Side-chain substitutions in a minibinder against a bacterial DNA starvation/stationary phase protection protein

The target is a bacterial DNA starvation/stationary phase protection protein, a member of the ferritin-like Dps family. Its site is a largely helical, acidic surface with exposed leucines, which the 69-residue binder meets through its first and third helices.

Target sequence: MSVAEAPAPSAVQDTETAAELQPTLVELIALSLMAKQAHWNVTGPFFRPLHQHFDEIADAARGWADDVAERLEAIGVAADGRAPTVVTTSGLSPMPEGKLDGPTAVSLVTDRMAEIAHRVRHRVRQLDDSDLLSQDVLIEVARGLEKHLWMLREQLTRP

Starting binder sequence: SPLSAKSQELFDYIRRRIRELPPEEQRKLYPLLEEIRREARANPDAPKEMLASLRELLRRIREARFAQQ

A model of the two together, with the target as the first chain:
């Protein structure tokens, strides 16, 4: 087989951009699944608002994942959202099996969202001046994550 | 002079982002985008200034979008 040629300068930038977008994609897919797990299994006196909010988080994560995947495709990189890829590369702790009381469900989702938000904020900085389109996509993701994190953290606030 | 393909893609993207805003915001922001484009075409050897201006415009677009939410 032939030795691969060095990529052209724009292909190098697209490769560097993809290195920021692809991890974001798998983390958002994982979040959507984790939020659904909490949505189905949460119990307790605040069941109904938590049940609804976790489903909203799952839906938002799916929408953001689609935005990120389509940006990957726009720069000529095939998005990889396959389940084995998500499991092996998201780097997020799995949700526990079984039913969850409200505070536990909120803590688990909050911790995972906070980790993703932290990573996405770093990636926004990595894209500065190099790919403003991809950066804008990730800024929108980061702001959405922070809004939901605020709402979840208020559930943990005690008198 | 004509813009690079990469720059044209960025201008097209920002134009689409502006179109998502209410008409009052569009009226404020489209002229800014067109002024940046005109300056970029007149100064093709100064891409850093174009990018700085577009970054600021995107910031304003994001703030306008959040205000309507």
């Amino acid at each position: 087989m032939s030795v691969a040629e060095a990529p052209a300068p724009s292909a190098v930038q697209d490769t560097e951009t993809a290195a920021e977008l692809q991890p974001t994609l798998v983390e958002l897919i994982a979040l959507s699944l984790m939020a659904k797990q909490a949505h189905w299994n949460v119990t307790g006196p605040f069941f109904r608002p938590l049940h609804q909010h976790f489903d909203e988080i799952a839906d938002a994560a799916r929408g953001w994942a689609d935005d990120v995947a389509e940006r990957l495709e726009a720069i000529g990189v095939a998005a990889d959202g396959r389940a084995p890829t998500v499991v092996t590369t998201s780097g997020l702790s799995p949700m526990p099996e079984g039913k969850l009381d409200g505070p536990t469900a909120v803590s688990l989702v909050t911790d995972r969202m906070a980790e993703i938000a932290h990573r996405v904020r770093h990636r926004v900085r990595q894209l500065d001046d190099s790919d403003l389109l991809s950066q804008d996509v990730l800024i929108e993701v980061a702001r959405g994550l922070e809004k939901h994190l605020w709402m979840l953290r208020e559930q943990l606030t005690r008198p | 002079s004509p813009l690079s393909a990469k720059s044209q893609e960025l201008f097209d993207y920002i134009r689409r982002r502006i179109r998502e805003l209410p008409p009052e915001e569009q009226r404020k922001l489209y002229p800014l985008l067109e002024e940046i484009r005109r300056e970029a075409r007149a100064n093709p050897d100064a891409p850093k200034e174009m990018l700085a201006s577009l970054r600021e415009l995107l910031r304003r677009i994001r703030e306008a979008r959040f205000a309507q939410q």

All structures and binding effects described here are computed, not measured. Each variant is made from the best design so far, the incumbent, and compared with it.

Leu51Arg alters a residue in the binder's third helix that only grazes target Asp129 and Leu132. Here the substitution keeps predicted binding about steady. Arg51 hydrogen-bonds to the target backbone at Asp128 and Ser130, but binder Arg55 loses its salt bridge to Asp129, which may cancel the benefit.

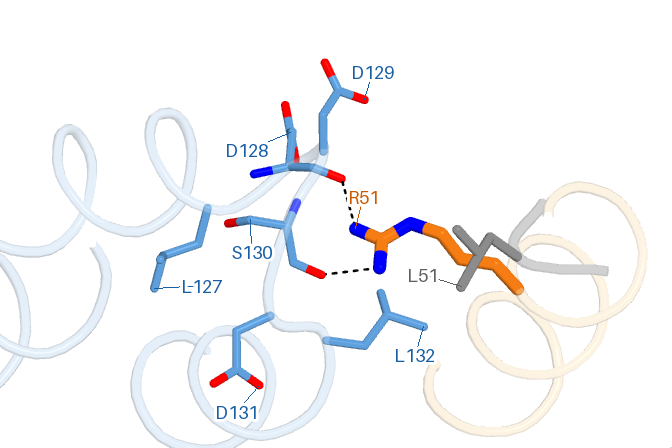
Leu51Arg beside target Asp128, Asp129, Ser130 and Leu132, with the old side chain gray, the new one orange and target residues blue. Dashes in these pictures mark polar contacts in a single prediction; some don't hold up in repeat predictions, and the text doesn't count them.

Arg55Lys, a turn further along, replaces a side chain that pairs with target Asp128 and Asp129 and rests against Leu132. It is expected to leave binding essentially as is. Lysine preserves these contacts, suggesting that either long cation serves. The starting design remains the incumbent.

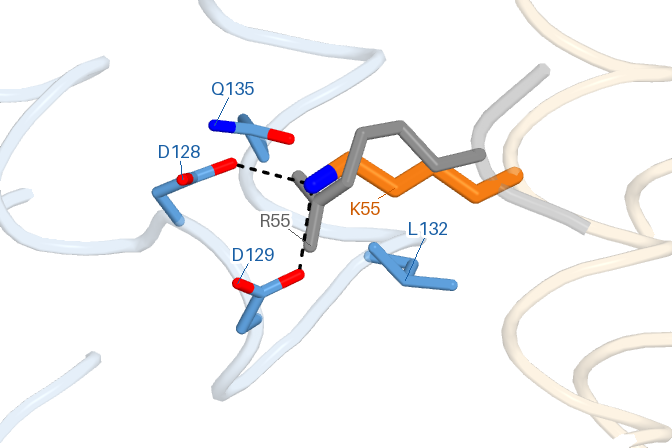
Arg55Lys with target Asp128, Asp129 and Leu132.

Leu51His returns to the leucine that brushes target Asp129 and Leu132. In prediction, this variant looks like a better binder than the incumbent, and it takes over. His51 hydrogen-bonds to the Asp128 backbone and lies against Asp129, Ser130 and Leu132, although binder Glu63 loses its salt bridge to target Arg143. The compact ring probably engages this loop without displacing Arg55, as arginine seemed to.

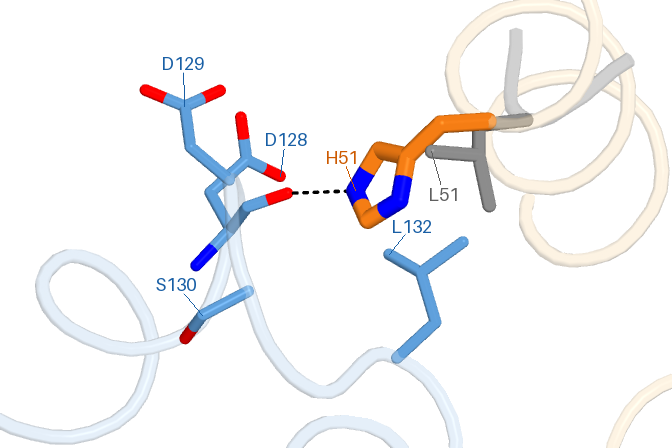
Leu51His with target Asp128, Asp129, Ser130 and Leu132.

Arg65Lys changes the partner of target Glu140, late in the third helix. The computed result is a probable loss in affinity. Lysine keeps the salt bridge and binder Glu63 regains target Arg143, but binder His51 loses its hold on Asp128 and Asp129. That distant loosening may account for the loss.

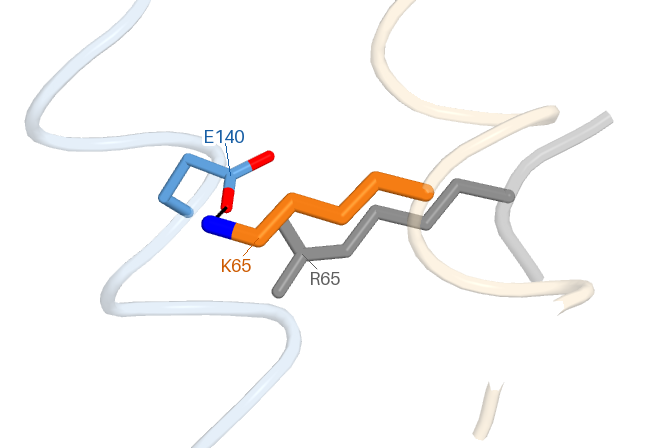
Arg65Lys with target Glu140.

Leu10Lys, in the first helix, replaces a residue lying against target Leu132 and Leu133. The variant is predicted to engage the target more strongly and becomes the incumbent. Lys10 retains only Leu133, while binder Arg17 and Leu58 settle against target Glu140 and Asp136, respectively, and Arg55 eases away from Asp128. Lysine forms no salt bridge, but its charge may suit the acidic surface while its aliphatic stem covers the leucine.

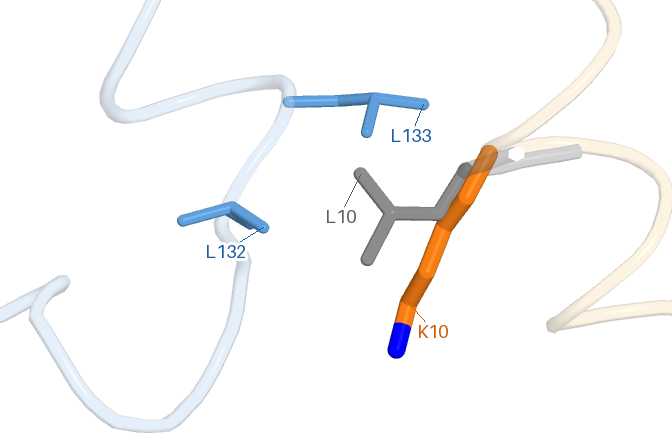
Leu10Lys with target Leu132 and Leu133.

Leu58Glu alters a third-helix residue seated on target Leu132 and Asp136. Here predicted binding falls sharply, and no reliable bound arrangement emerges. A carboxylate would plausibly both remove hydrophobic cover from Leu132 and repel Asp136.

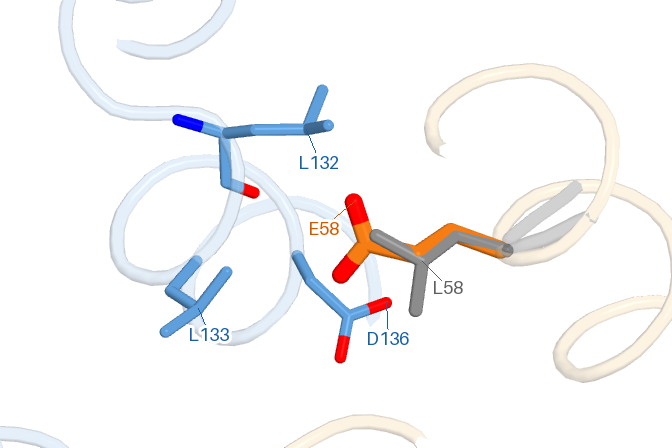
Leu58Glu overlaid on the earlier design's pose, with target Leu132, Leu133 and Asp136.

Arg62Lys exchanges the binder residue that forms a salt bridge with target Asp136 and leans on Ile139. It is expected to weaken binding greatly, and the complex can no longer be modelled with confidence. Charge alone seems insufficient; arginine's reach and flat, hydrogen-bonding guanidinium group may both be needed.

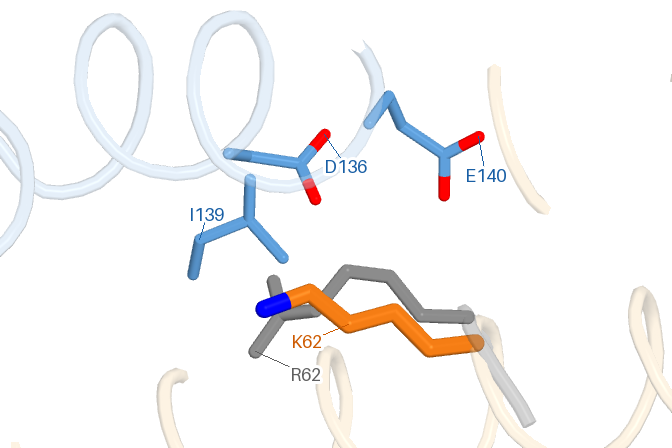
Arg62Lys overlaid on the earlier design's pose, with target Asp136, Ile139 and Glu140.

Arg65Lys is now tested alongside Lys10, again replacing the partner of target Glu140. As modelled, the variant looks neither better nor worse than the incumbent. The salt bridge survives, and binder Arg17 loses only some close contact with Glu140. His51 is undisturbed this time, so the earlier penalty apparently depends on context. Arg65 is retained.

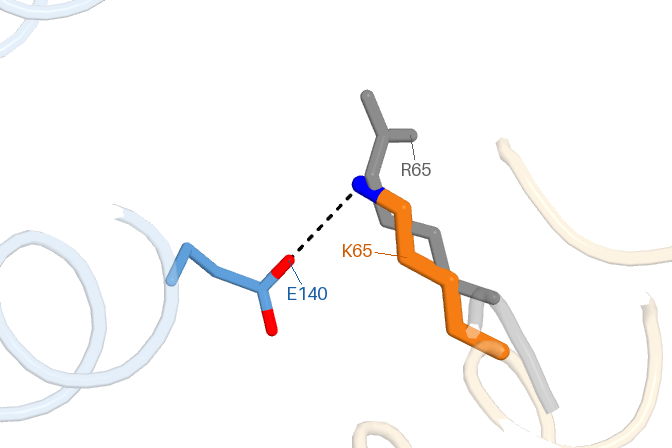
Arg65Lys in the Lys10 background, with target Glu140.

Arg62Trp puts an aromatic ring where arginine meets target Asp136 and Ile139. The prediction is a large loss in affinity, with no dependable placement of the binder. Tryptophan could in principle cover Ile139, but it is bulky and cannot replace the salt bridge.

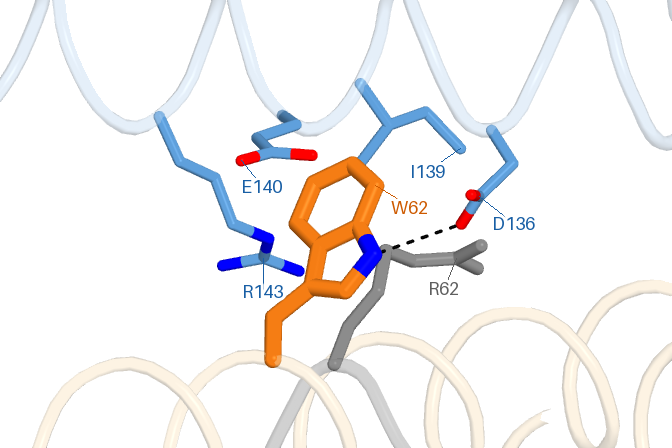
Arg62Trp with target Asp136, Ile139, Glu140 and Arg143.

Glu9His changes a first-helix residue that pairs with target Arg71 and touches Leu133. The variant is predicted to engage the target about as strongly as the incumbent. His9 hydrogen-bonds to Arg71, and binder Phe66 gains contact with target Glu140, perhaps offsetting the lost interactions.

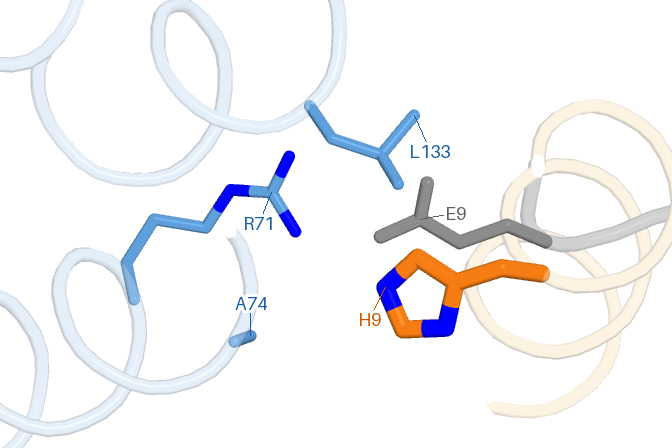
Glu9His with target Arg71 and Leu133.

Glu9Leu removes polarity from the same partner of target Arg71 and Leu133. Here computed binding holds roughly steady. Leu9 merely skims Leu133, and binder Phe66 loses contact with target Arg143. Since histidine and leucine are both tolerated, the Arg71 salt bridge probably contributes little. Glu9 stays.

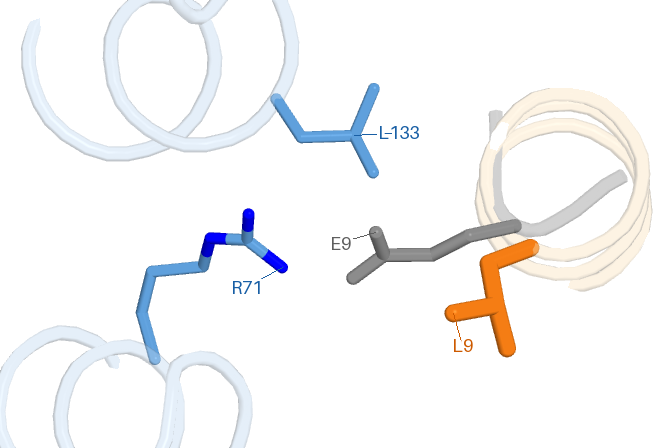
Glu9Leu with target Arg71 and Leu133.

Arg62Glu reverses the charge facing target Asp136 and Ile139. It is expected to weaken binding severely, and yields no trustworthy complex. Besides forfeiting arginine's interactions, glutamate would probably be repelled by Asp136 and nearby Glu140.

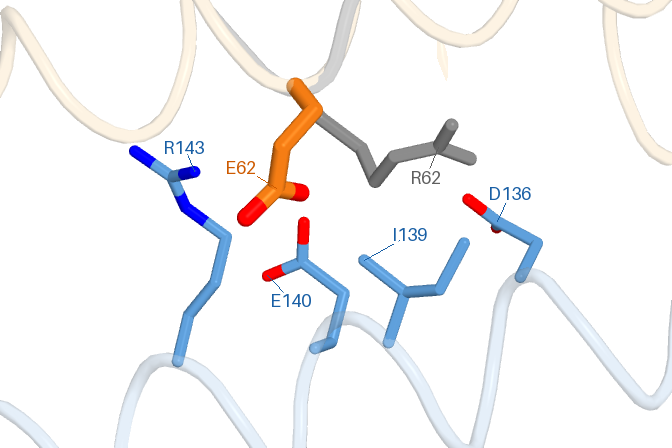
Arg62Glu overlaid on the earlier design's pose, with target Asp136, Ile139, Glu140 and Arg143.

Leu54Trp enlarges a third-helix residue in marginal contact with target Leu132. The variant looks like a better binder in the calculations and becomes the incumbent. Trp54 itself still only grazes Leu132, so its direct contacts do not explain the gain. Binder His51 gains contact with target Ser130 and binder Gln69 hydrogen-bonds to target Arg143, hinting at a subtle change in how the helix sits.

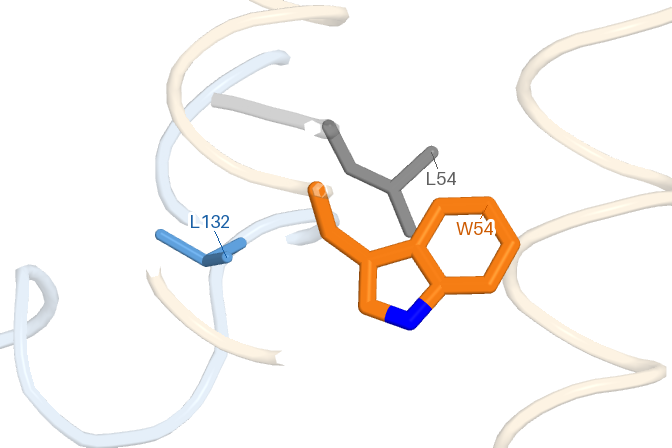
Leu54Trp with target Leu132.

Lys10Gln neutralizes the binder side chain resting on target Leu133. The computed outcome is a probable loss in affinity, and Lys10 is kept. Glutamine still touches Leu133, so the contacts do not distinguish the two. That lysine outperforms both leucine and glutamine supports a role for its positive charge.

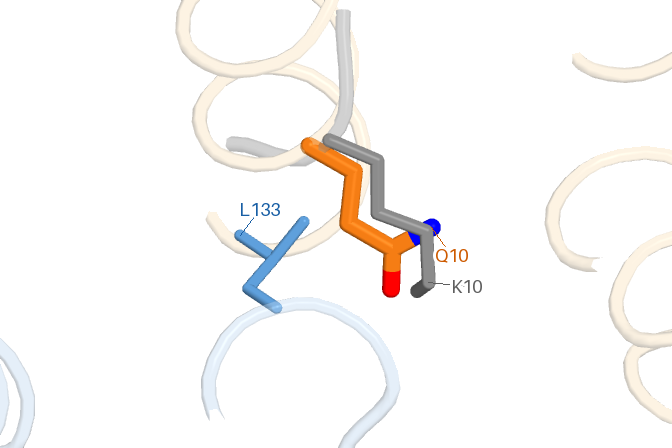
Lys10Gln with target Leu133.

Arg62Leu offers a purely aliphatic replacement for the contacts with target Asp136 and Ile139. The variant is predicted to engage the target far less strongly, without a credible binding mode. Together with lysine, tryptophan and glutamate, leucine suggests that this position requires arginine's particular combination of charge and shape.

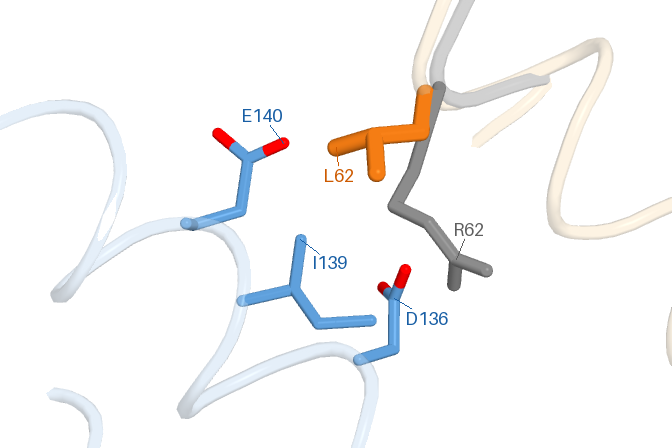
Arg62Leu overlaid on the earlier design's pose, with target Asp136, Ile139 and Glu140.

Lys6Arg alters a first-helix residue that paired with target Asp14 in the starting design but now lies against Ser10. Here predicted binding is about unchanged, and the incumbent stands. Arg6 hydrogen-bonds to the Ser10 backbone and restores the Asp14 salt bridge. Such peripheral polar contacts may do little more than replace interactions with water.

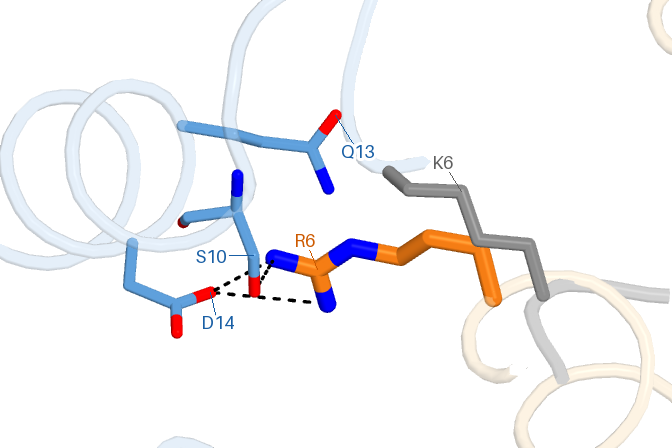
Lys6Arg with target Ser10, Gln13 and Asp14.

His51Leu restores the original residue in place of the histidine that bonds to the target's Asp128 backbone and contacts Asp129, Ser130 and Leu132. It is expected to weaken binding greatly, leaving the binder's placement uncertain. Leucine cannot supply that hydrogen bond. Because the starting design docks with Leu51, the binder may have become more dependent on histidine after acquiring Lys10 and Trp54.

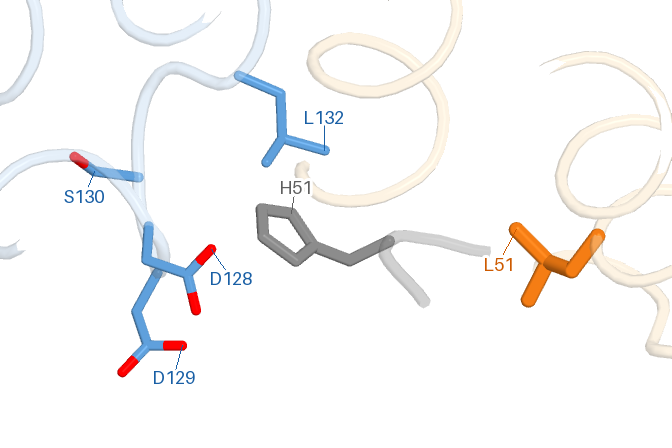
His51Leu overlaid on the earlier design's pose, with target Asp128, Asp129, Ser130 and Leu132.

The best design overall is Leu10Lys/Leu51His/Leu54Trp. Its interface is modelled with confidence, and it is predicted to bind far better than the starting design.

Final binder sequence: SPLSAKSQEKFDYIRRRIRELPPEEQRKLYPLLEEIRREARANPDAPKEMHASWRELLRRIREARFAQQ

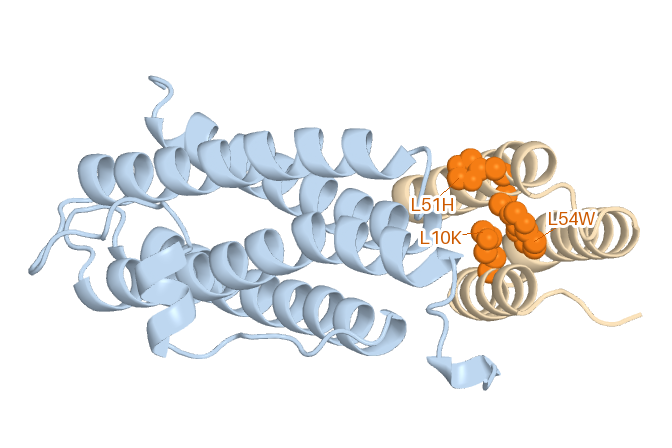
The whole final complex, with the target pale blue, the binder pale orange and side chains that differ from the start as orange spheres.

The predictions favor a binder that brings positive charge to the target's acidic residues while covering Leu132, Leu133 and Ile139. The third helix appears to carry the interface, with arginine at position 62 against target Asp136, leucine at 58 over Leu132, and histidine at 51 bonding to the Asp128 backbone. Lysine is preferred at binder position 10, and tryptophan at 54, apparently for indirect reasons. Binder Tyr13 and Arg17 also meet Asp136, though their importance is untested.

Elsewhere the models allow more freedom. Binder positions 6 and 55 accept arginine or lysine, position 9 tolerates varied chemistry, and arginine is the safer choice at 65. What they disfavor is an acidic side chain facing target Asp136, any tested replacement of binder Arg62, even lysine, and the removal of the charge at position 10 or the histidine at 51.